# Mutating a minibinder against tRNA 2-thiouridine synthesizing protein A

The target was bacterial tRNA 2-thiouridine synthesizing protein A.

Target sequence: MKHFLDITRETCPMTFVKVKLKLAQINKGEQLEVLLNEGEPLENVPRSCEEQGFKVLSNEPTDEEGKHMLVIEK

Starting binder sequence: SNEELLALLSEDKLEEYREDFELWYSKAKKVIRAAVKKYSAKSDVKEAVRELKADLKAAMREILGDDKAPAKELLYVAVMIEGREKLEAVKNN

The two are predicted to dock like this:
């Protein structure tokens, strides 16, 4: 099952805080797609997820300049 | 557990913490910068990371206070990760 979170209107710390909350609320083996801005969110969110043992499955630029789609598995 | 309590936290309740999180993180960023500078010259990387984590843990206890709200754990863990990563980045360059 895939879940979606858009944090492009957020800045740190709310970016990683909201991602972590969403990951706590989904089941193991489920995926979370995260739309985020380049810059600090792109640096911090994937690394924070990997440090906590979540697998970053993909991190791709989108059609919109300056935005990435991150896919995380719980 | 803290994970289970976090899973029950509504997005509306999290938003009540927004301004607090921003203030706490502003203070945490200064502590991270200072701790990275303090330990960047230490040759033993594992020891430097351990001491940096101790400094950050003490500082976050002061910033967040002693009450153990599950929402505060979200910020605490992120700060600990950021501090270690920044110290390791400096020492690898």

All structures and binding outcomes here were computed, and none was checked by experiment.

## Variant 1: E15K/I81L

The binder's Glu15, on helix 2, formed a salt bridge with target Lys18 and lay near target Glu10, while its Ile81, on helix 4, rested against target Ser48 and Glu51. What E15K/I81L did was sharply reduce predicted binding. No reliable pose emerged, so I can only infer that Lys15 repelled its former partner or that leucine fitted poorly. The starting design remained the baseline.

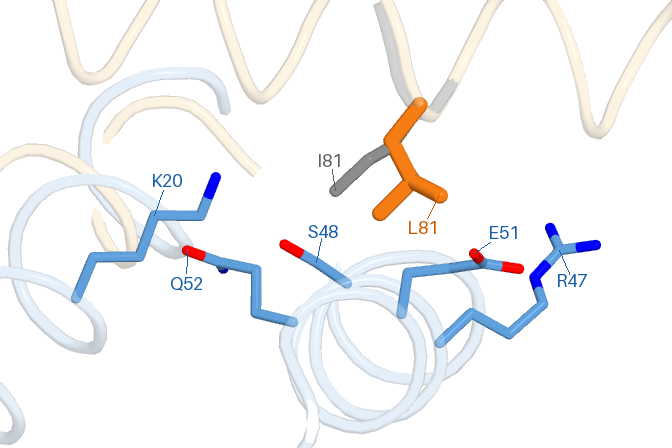
I81L overlaid on the earlier pose near target Ser48, Glu51 and Gln52, with the old side chain gray, the new one orange and target residues blue. Dashes in these pictures mark polar contacts in a single prediction; the description keeps to bonds found in a majority of the models.

## Variant 2: E15F/I81D

The same binder positions, facing target Lys18 and target Ser48 and Glu51, became phenylalanine and aspartate respectively. The effect of E15F/I81D on computed binding was strongly negative. The binder could not be placed with confidence. Phenylalanine cannot form a salt bridge, and aspartate would bring negative charge toward target Glu51, so either could have been responsible.

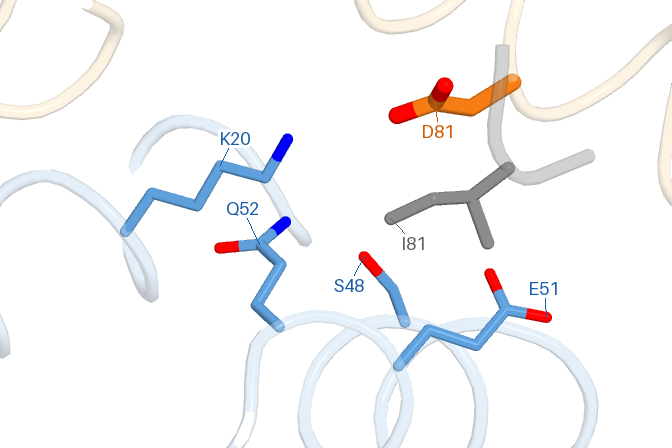
I81D with target Lys20, Ser48, Glu51 and Gln52.

## Variant 3: L8E/E82Q/E85S

Binder Leu8 and Glu82 had no consistent target partners. Glu85, on helix 4, paired with target Arg47 but also sat near target Glu51. Against the target, L8E/E82Q/E85S was a predicted improvement, and it became the baseline.

Gln82 now met target Asn44, Ser85 only grazed target Arg47, and Glu8 stayed out of contact. Target Glu40 gained a hydrogen bond from binder Tyr25 and a salt bridge from binder Lys29. Removing two acids near an acidic stretch of the target plausibly helped, though no mutation was tested alone.

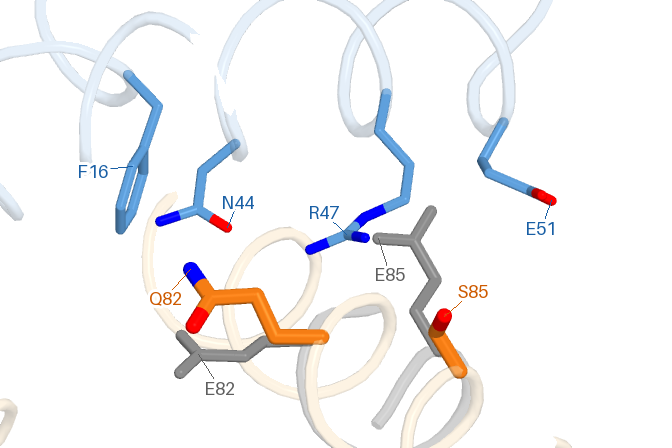
E85S and E82Q with target Phe16, Asn44, Arg47 and Glu51.

## Variant 4: Y25R/E88K

Tyr25, on binder helix 2, covered target Cys12, Pro13 and Phe16 and hydrogen-bonded to target Glu40; binder Glu88 had no regular contact. Y25R/E88K appeared to hurt modelled binding badly. There was no trustworthy pose to inspect, but a flexible, charged arginine seems a poor replacement for a ring on this largely nonpolar patch.

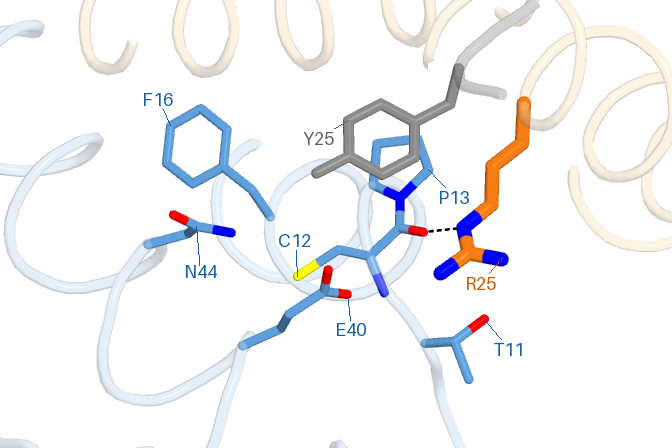
Y25R with target Cys12, Pro13, Phe16 and Glu40.

## Variant 5: Y25F/I81V

This pair removed the hydroxyl that binder Tyr25 offered target Glu40 and shortened binder Ile81, then lying against target Glu51 and Gln52. In models of the complex, Y25F/I81V bound about as favorably as the baseline, and it was not kept.

Phe25 still covered target Cys12 and Pro13, and Val81 touched target Phe16, Asn44, Arg47 and Ser48. The links to target Glu40 disappeared, while binder Lys53 paired with target Glu51 and binder Leu6 engaged target Leu21 and Gln25. The ring probably mattered more than its hydroxyl, although gains may have offset losses.

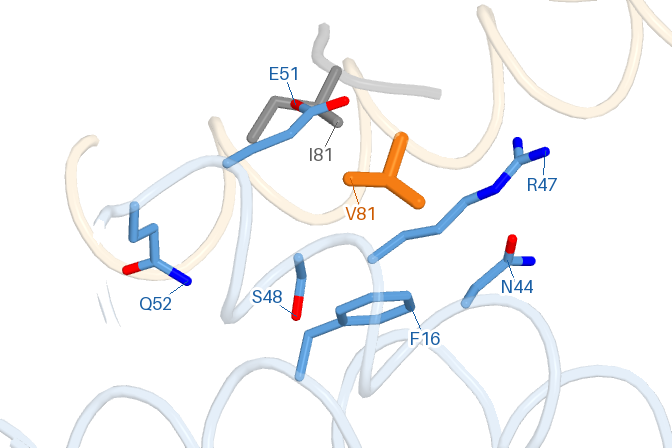
I81V with target Phe16, Asn44, Arg47, Ser48, Glu51 and Gln52.

## Variant 6: Y25R/I81G

Arginine replaced the binder ring lying over target Cys12 and Pro13, and glycine replaced the isoleucine beside target Glu51 and Gln52. The Y25R/I81G variant lost a great deal of predicted affinity. Its placement was uncertain, presumably because two packing side chains went at once. Glycine also tends to destabilize helices.

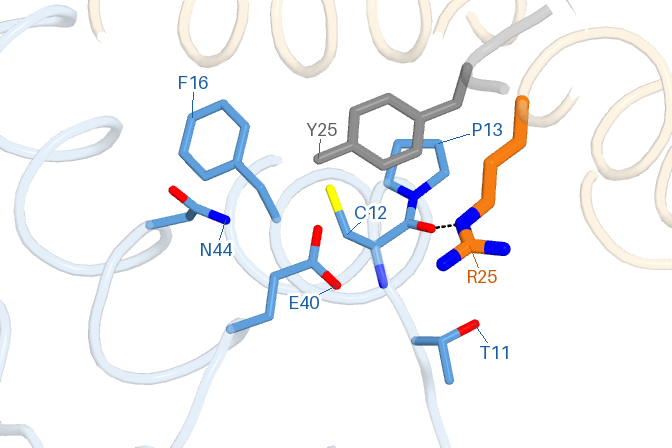
Y25R with target Thr11, Cys12, Pro13, Phe16 and Glu40.

## Variant 7: W24F/A78H

Binder Trp24 made no lasting target contact, and Ala78, on helix 4, touched only target Phe16. What W24F/A78H did was boost predicted binding, and both mutations entered the baseline.

His78 kept target Phe16, reached target Asn44 and hydrogen-bonded to target Ser48, while binder Tyr25 and Leu75 let go of Phe16. The larger side chain likely filled space that alanine had left open. Phe24 stayed off the interface, but an indirect contribution cannot be excluded.

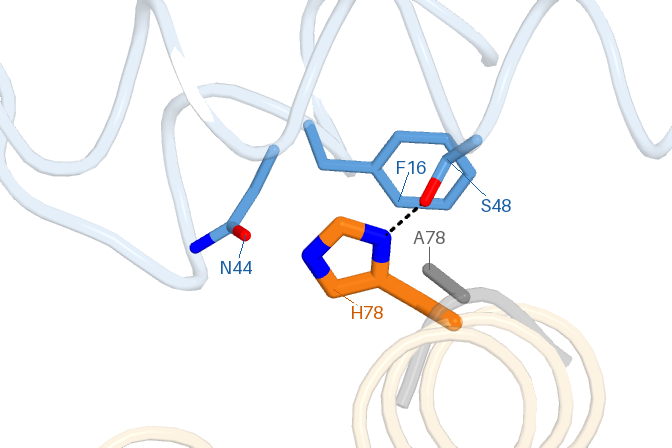
A78H with target Phe16, Asn44 and Ser48.

## Variant 8: L6N/E15L

Leu6, on binder helix 1, leaned on target Leu21, and binder Glu15 still paired with target Lys18. The effect of L6N/E15L on predicted binding was strongly negative.

Asn6 only brushed target Leu21, Ala24 and Gln25, and Leu15 found no partner. Binder Glu3 and Ala7 also came away from target Ala24. Losing a nonpolar contact and a charge pair together could explain the drop.

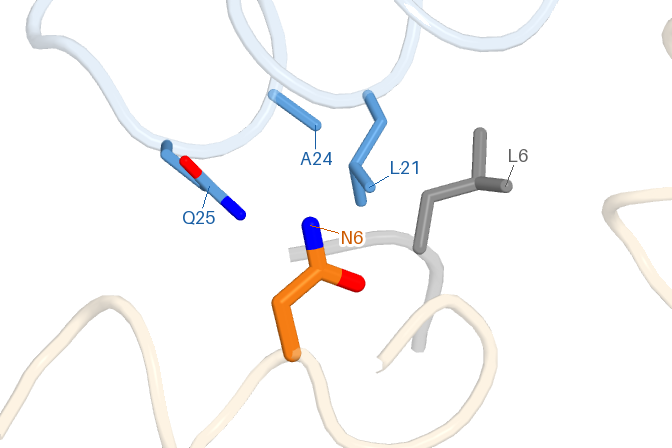
L6N with target Leu21, Ala24 and Gln25, the old binder overlaid on the new pose.

## Variant 9: Y25A/R33E/V77M

Binder Tyr25 contacted target Cys12, Pro13 and Glu40, binder Val77 touched target Gln52, and binder Arg33 had no steady partner. Y25A/R33E/V77M came out as a large computed regression from the baseline.

Ala25 retained only target Pro13, which binder Glu22 now also touched. Neither Met77 nor Glu33 engaged the target, and the bridge from binder Lys29 to target Glu40 was gone. I suspect the missing ring, though the other mutations may have contributed.

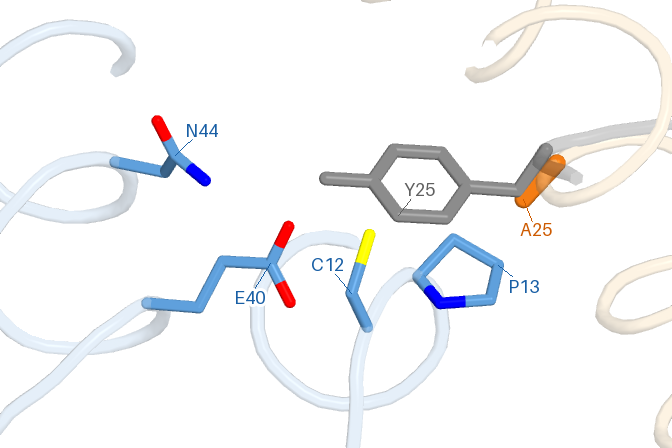
Y25A with target Cys12, Pro13, Glu40 and Asn44.

## Variant 10: M80D/I81G

On binder helix 4, Met80 had no regular target contact, whereas Ile81 now lay against target Arg47, Ser48 and Glu51. M80D/I81G looked very damaging to predicted binding. No dependable complex was obtained. Glycine would remove that packing, and both new residues favor helices less than those they replaced.

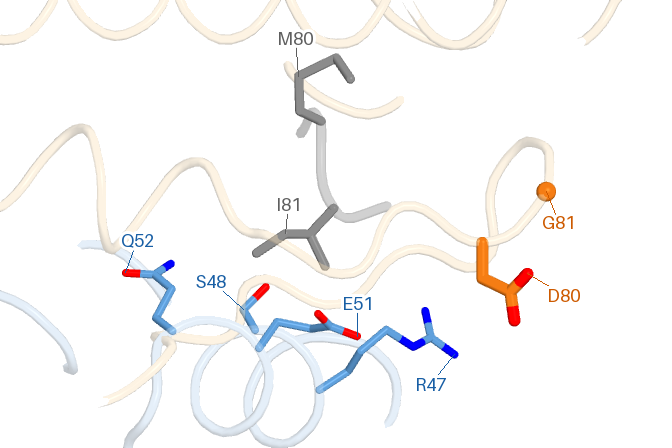
I81G and M80D overlaid on the earlier pose, with target Arg47, Ser48, Glu51 and Gln52.

## Variant 11: E3K/S85V

Binder Glu3 touched target Ala24 and formed a salt bridge with target Lys74, while binder Ser85 rested on target Arg47. In the modelled complex, E3K/S85V bound less favorably than the baseline.

Lys3 lost both partners. Val85 touched target Arg47 and Glu51, and binder Arg84 paired with that same glutamate. Reversing the charge near target Lys74 may have outweighed these gains, but contacts also shifted around binder Tyr25 and Leu75, leaving the cause uncertain.

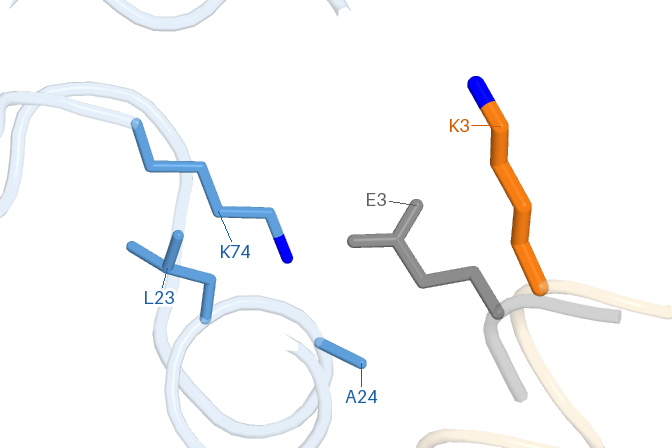
E3K with target Leu23, Ala24 and Lys74.

## Variant 12: E22M/H78V

Binder Glu22 skimmed target Pro13 and Met14, while binder His78 engaged target Phe16, Asn44 and Ser48. The E22M/H78V variant roughly kept its predicted affinity, and the baseline stayed as it was.

Met22 remained peripheral, and Val78 held only target Phe16. Binder Tyr25 regained that phenylalanine, and binder Ala7 made a backbone hydrogen bond to target Gln25. The histidine's hydrogen bond thus seemed dispensable, at least alongside these changes.

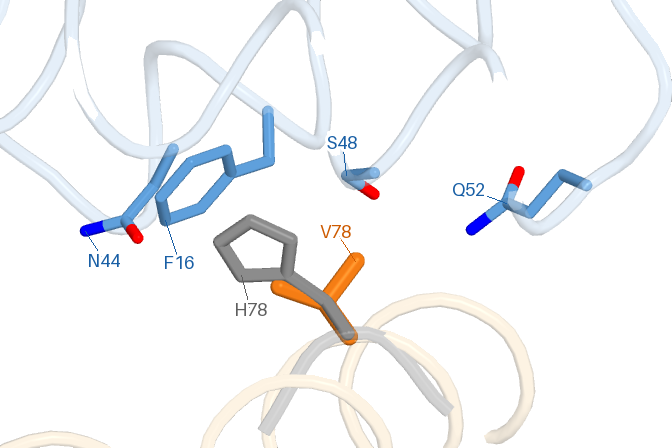
H78V with target Phe16, Asn44, Ser48 and Gln52.

## Variant 13: L74W/V79I

Leu74, on binder helix 4, sat against target Phe16 and Lys20; binder Val79 lay outside the interface. What L74W/V79I did was strengthen computed binding, making this the new baseline.

Trp74 spread across target Lys20, Leu21 and Ala24, and binder Leu14 also picked up Leu21. Binder Glu3 and Ala7 gave up target Ala24, and Glu3 lost its salt bridge. The broad indole probably covered this part of the target helix better, although Ile79, still out of contact, could have helped within the binder.

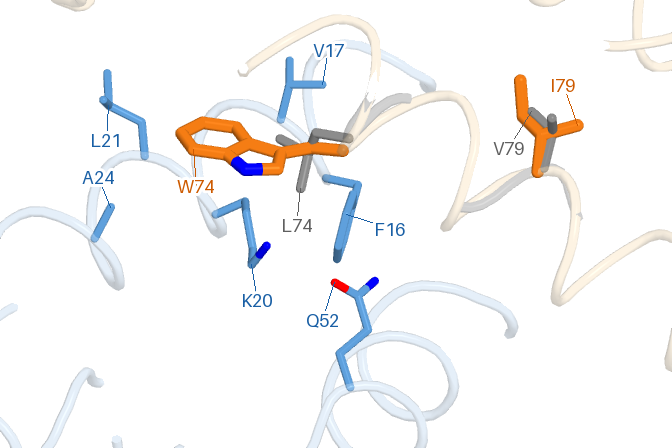
L74W and V79I with target Phe16, Lys20, Leu21 and Ala24.

## Variant 14: R18K/L75F

Arg18, on binder helix 2, paired with target Glu10 and lay on target Met14, close to the target's own Lys18. Binder Leu75 touched target Pro13. The effect of R18K/L75F on modelled binding was heavily negative.

The new lysine kept target Met14 but lost the salt bridge. Phe75 contacted target Pro13, Phe16 and Val17, while binder Leu9 and Trp74 both left target Leu21. Lysine may have lacked arginine's reach, or the added ring may have displaced useful packing.

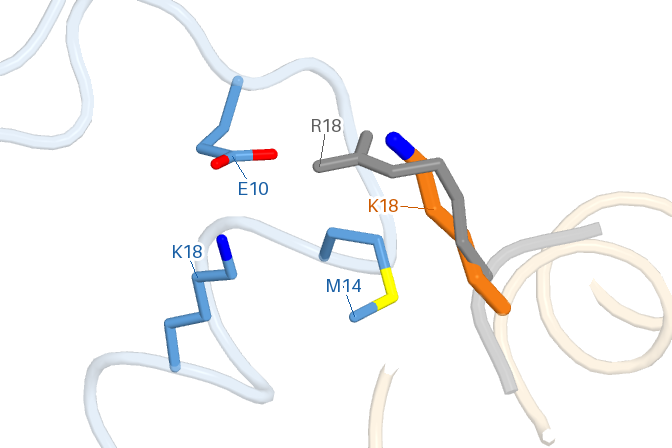
R18K with target Glu10, Met14 and Lys18.

## Variant 15: E15Q/R18P

Binder Glu15 and Arg18 formed complementary salt bridges with target Lys18 and Glu10, respectively. Against the target, E15Q/R18P was a steep predicted regression from the baseline. The models gave no convincing pose. Both charges were gone, and proline could also have distorted helix 2.

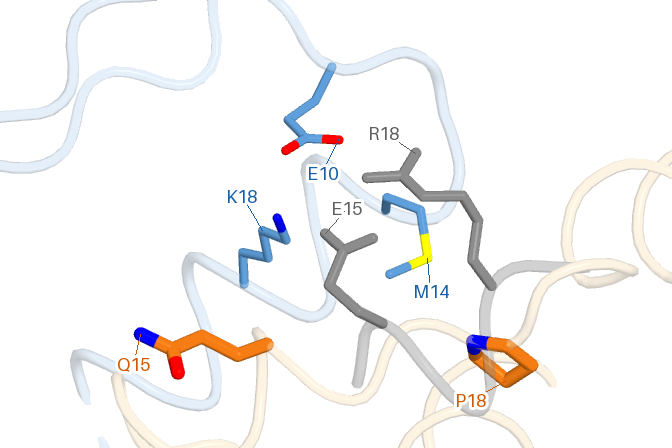
R18P and E15Q overlaid on the earlier pose, with target Glu10, Met14 and Lys18.

## Variant 16: L9K/R18M

Leu9, in the loop after binder helix 1, rested on target Leu21, and binder Arg18 engaged target Glu10 and Met14. L9K/R18M appeared to weaken computed binding severely. No reliable contacts could be read. Methionine cannot replace the salt bridge, and lysine would put charge against a nonpolar partner, so both were plausible causes.

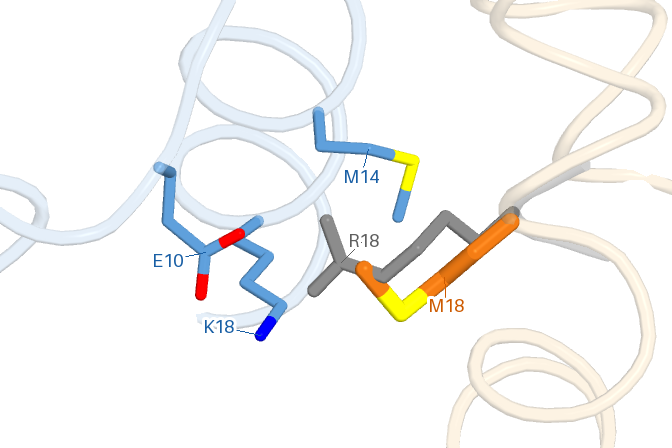
R18M with target Glu10, Met14 and Lys18.

## Variant 17: F21V/Q82S

Phe21, on binder helix 2, covered target Met14 and Val17, and binder Gln82 touched target Asn44. In models of the complex, F21V/Q82S bound far less favorably than the baseline. The pose was unresolved, but both replacements were probably too short to preserve the old packing.

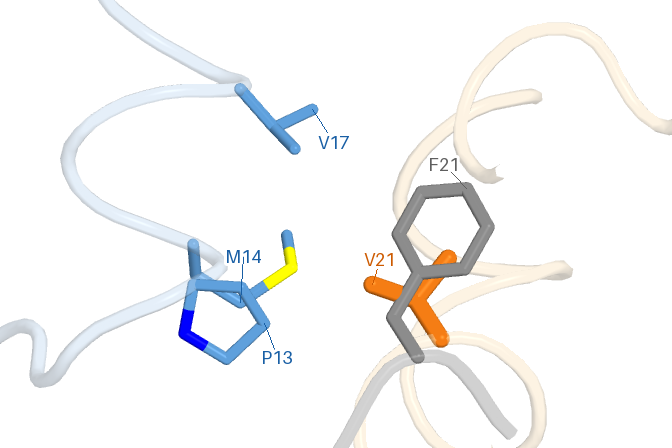
F21V with target Pro13, Met14 and Val17.

## The resulting design

The best design was variant 13, carrying L8E/W24F/L74W/A78H/V79I/E82Q/E85S. It was predicted to bind far better than the start, with a confidently modelled interface.

Final binder sequence: SNEELLAELSEDKLEEYREDFELFYSKAKKVIRAAVKKYSAKSDVKEAVRELKADLKAAMREILGDDKAPAKEWLYVHIMIQGRSKLEAVKNN

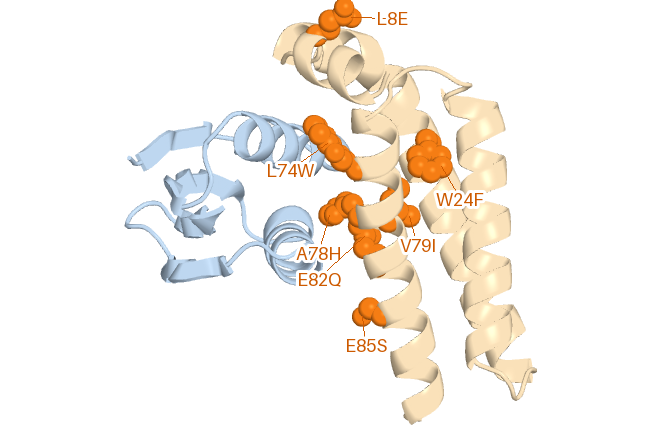
The final complex, with the target pale blue, the binder pale orange and side chains that differ from the start as orange spheres.

## What this target wants from a binder

The predictions favored nonpolar coverage of the target from Cys12 to Ala24. On the binder, that meant an aromatic ring at 25 over target Cys12 and Pro13, phenylalanine at 21 over target Met14 and Val17, leucines at 9, 14 and 75, and tryptophan at 74 across target Lys20, Leu21 and Ala24. Beside this patch, they favored binder Glu15 and Arg18 opposite target Lys18 and Glu10.

Facing the target helix from Asn44 to Gln52, the preferred binders had something larger than alanine at 78 (histidine or valine), isoleucine or valine at 81, and neutral glutamine and serine at 82 and 85. The hydrogen bonds from binder Tyr25 and His78 appeared replaceable.

Since mutations always came in groups, these assignments are inferences. With that caveat, the predictions argued against removing the binder's rings at 21 and 25, disturbing its salt bridges at 15 and 18, placing lysine at 3 or 9, or putting glycine, proline or aspartate into the helical positions that pack against the target.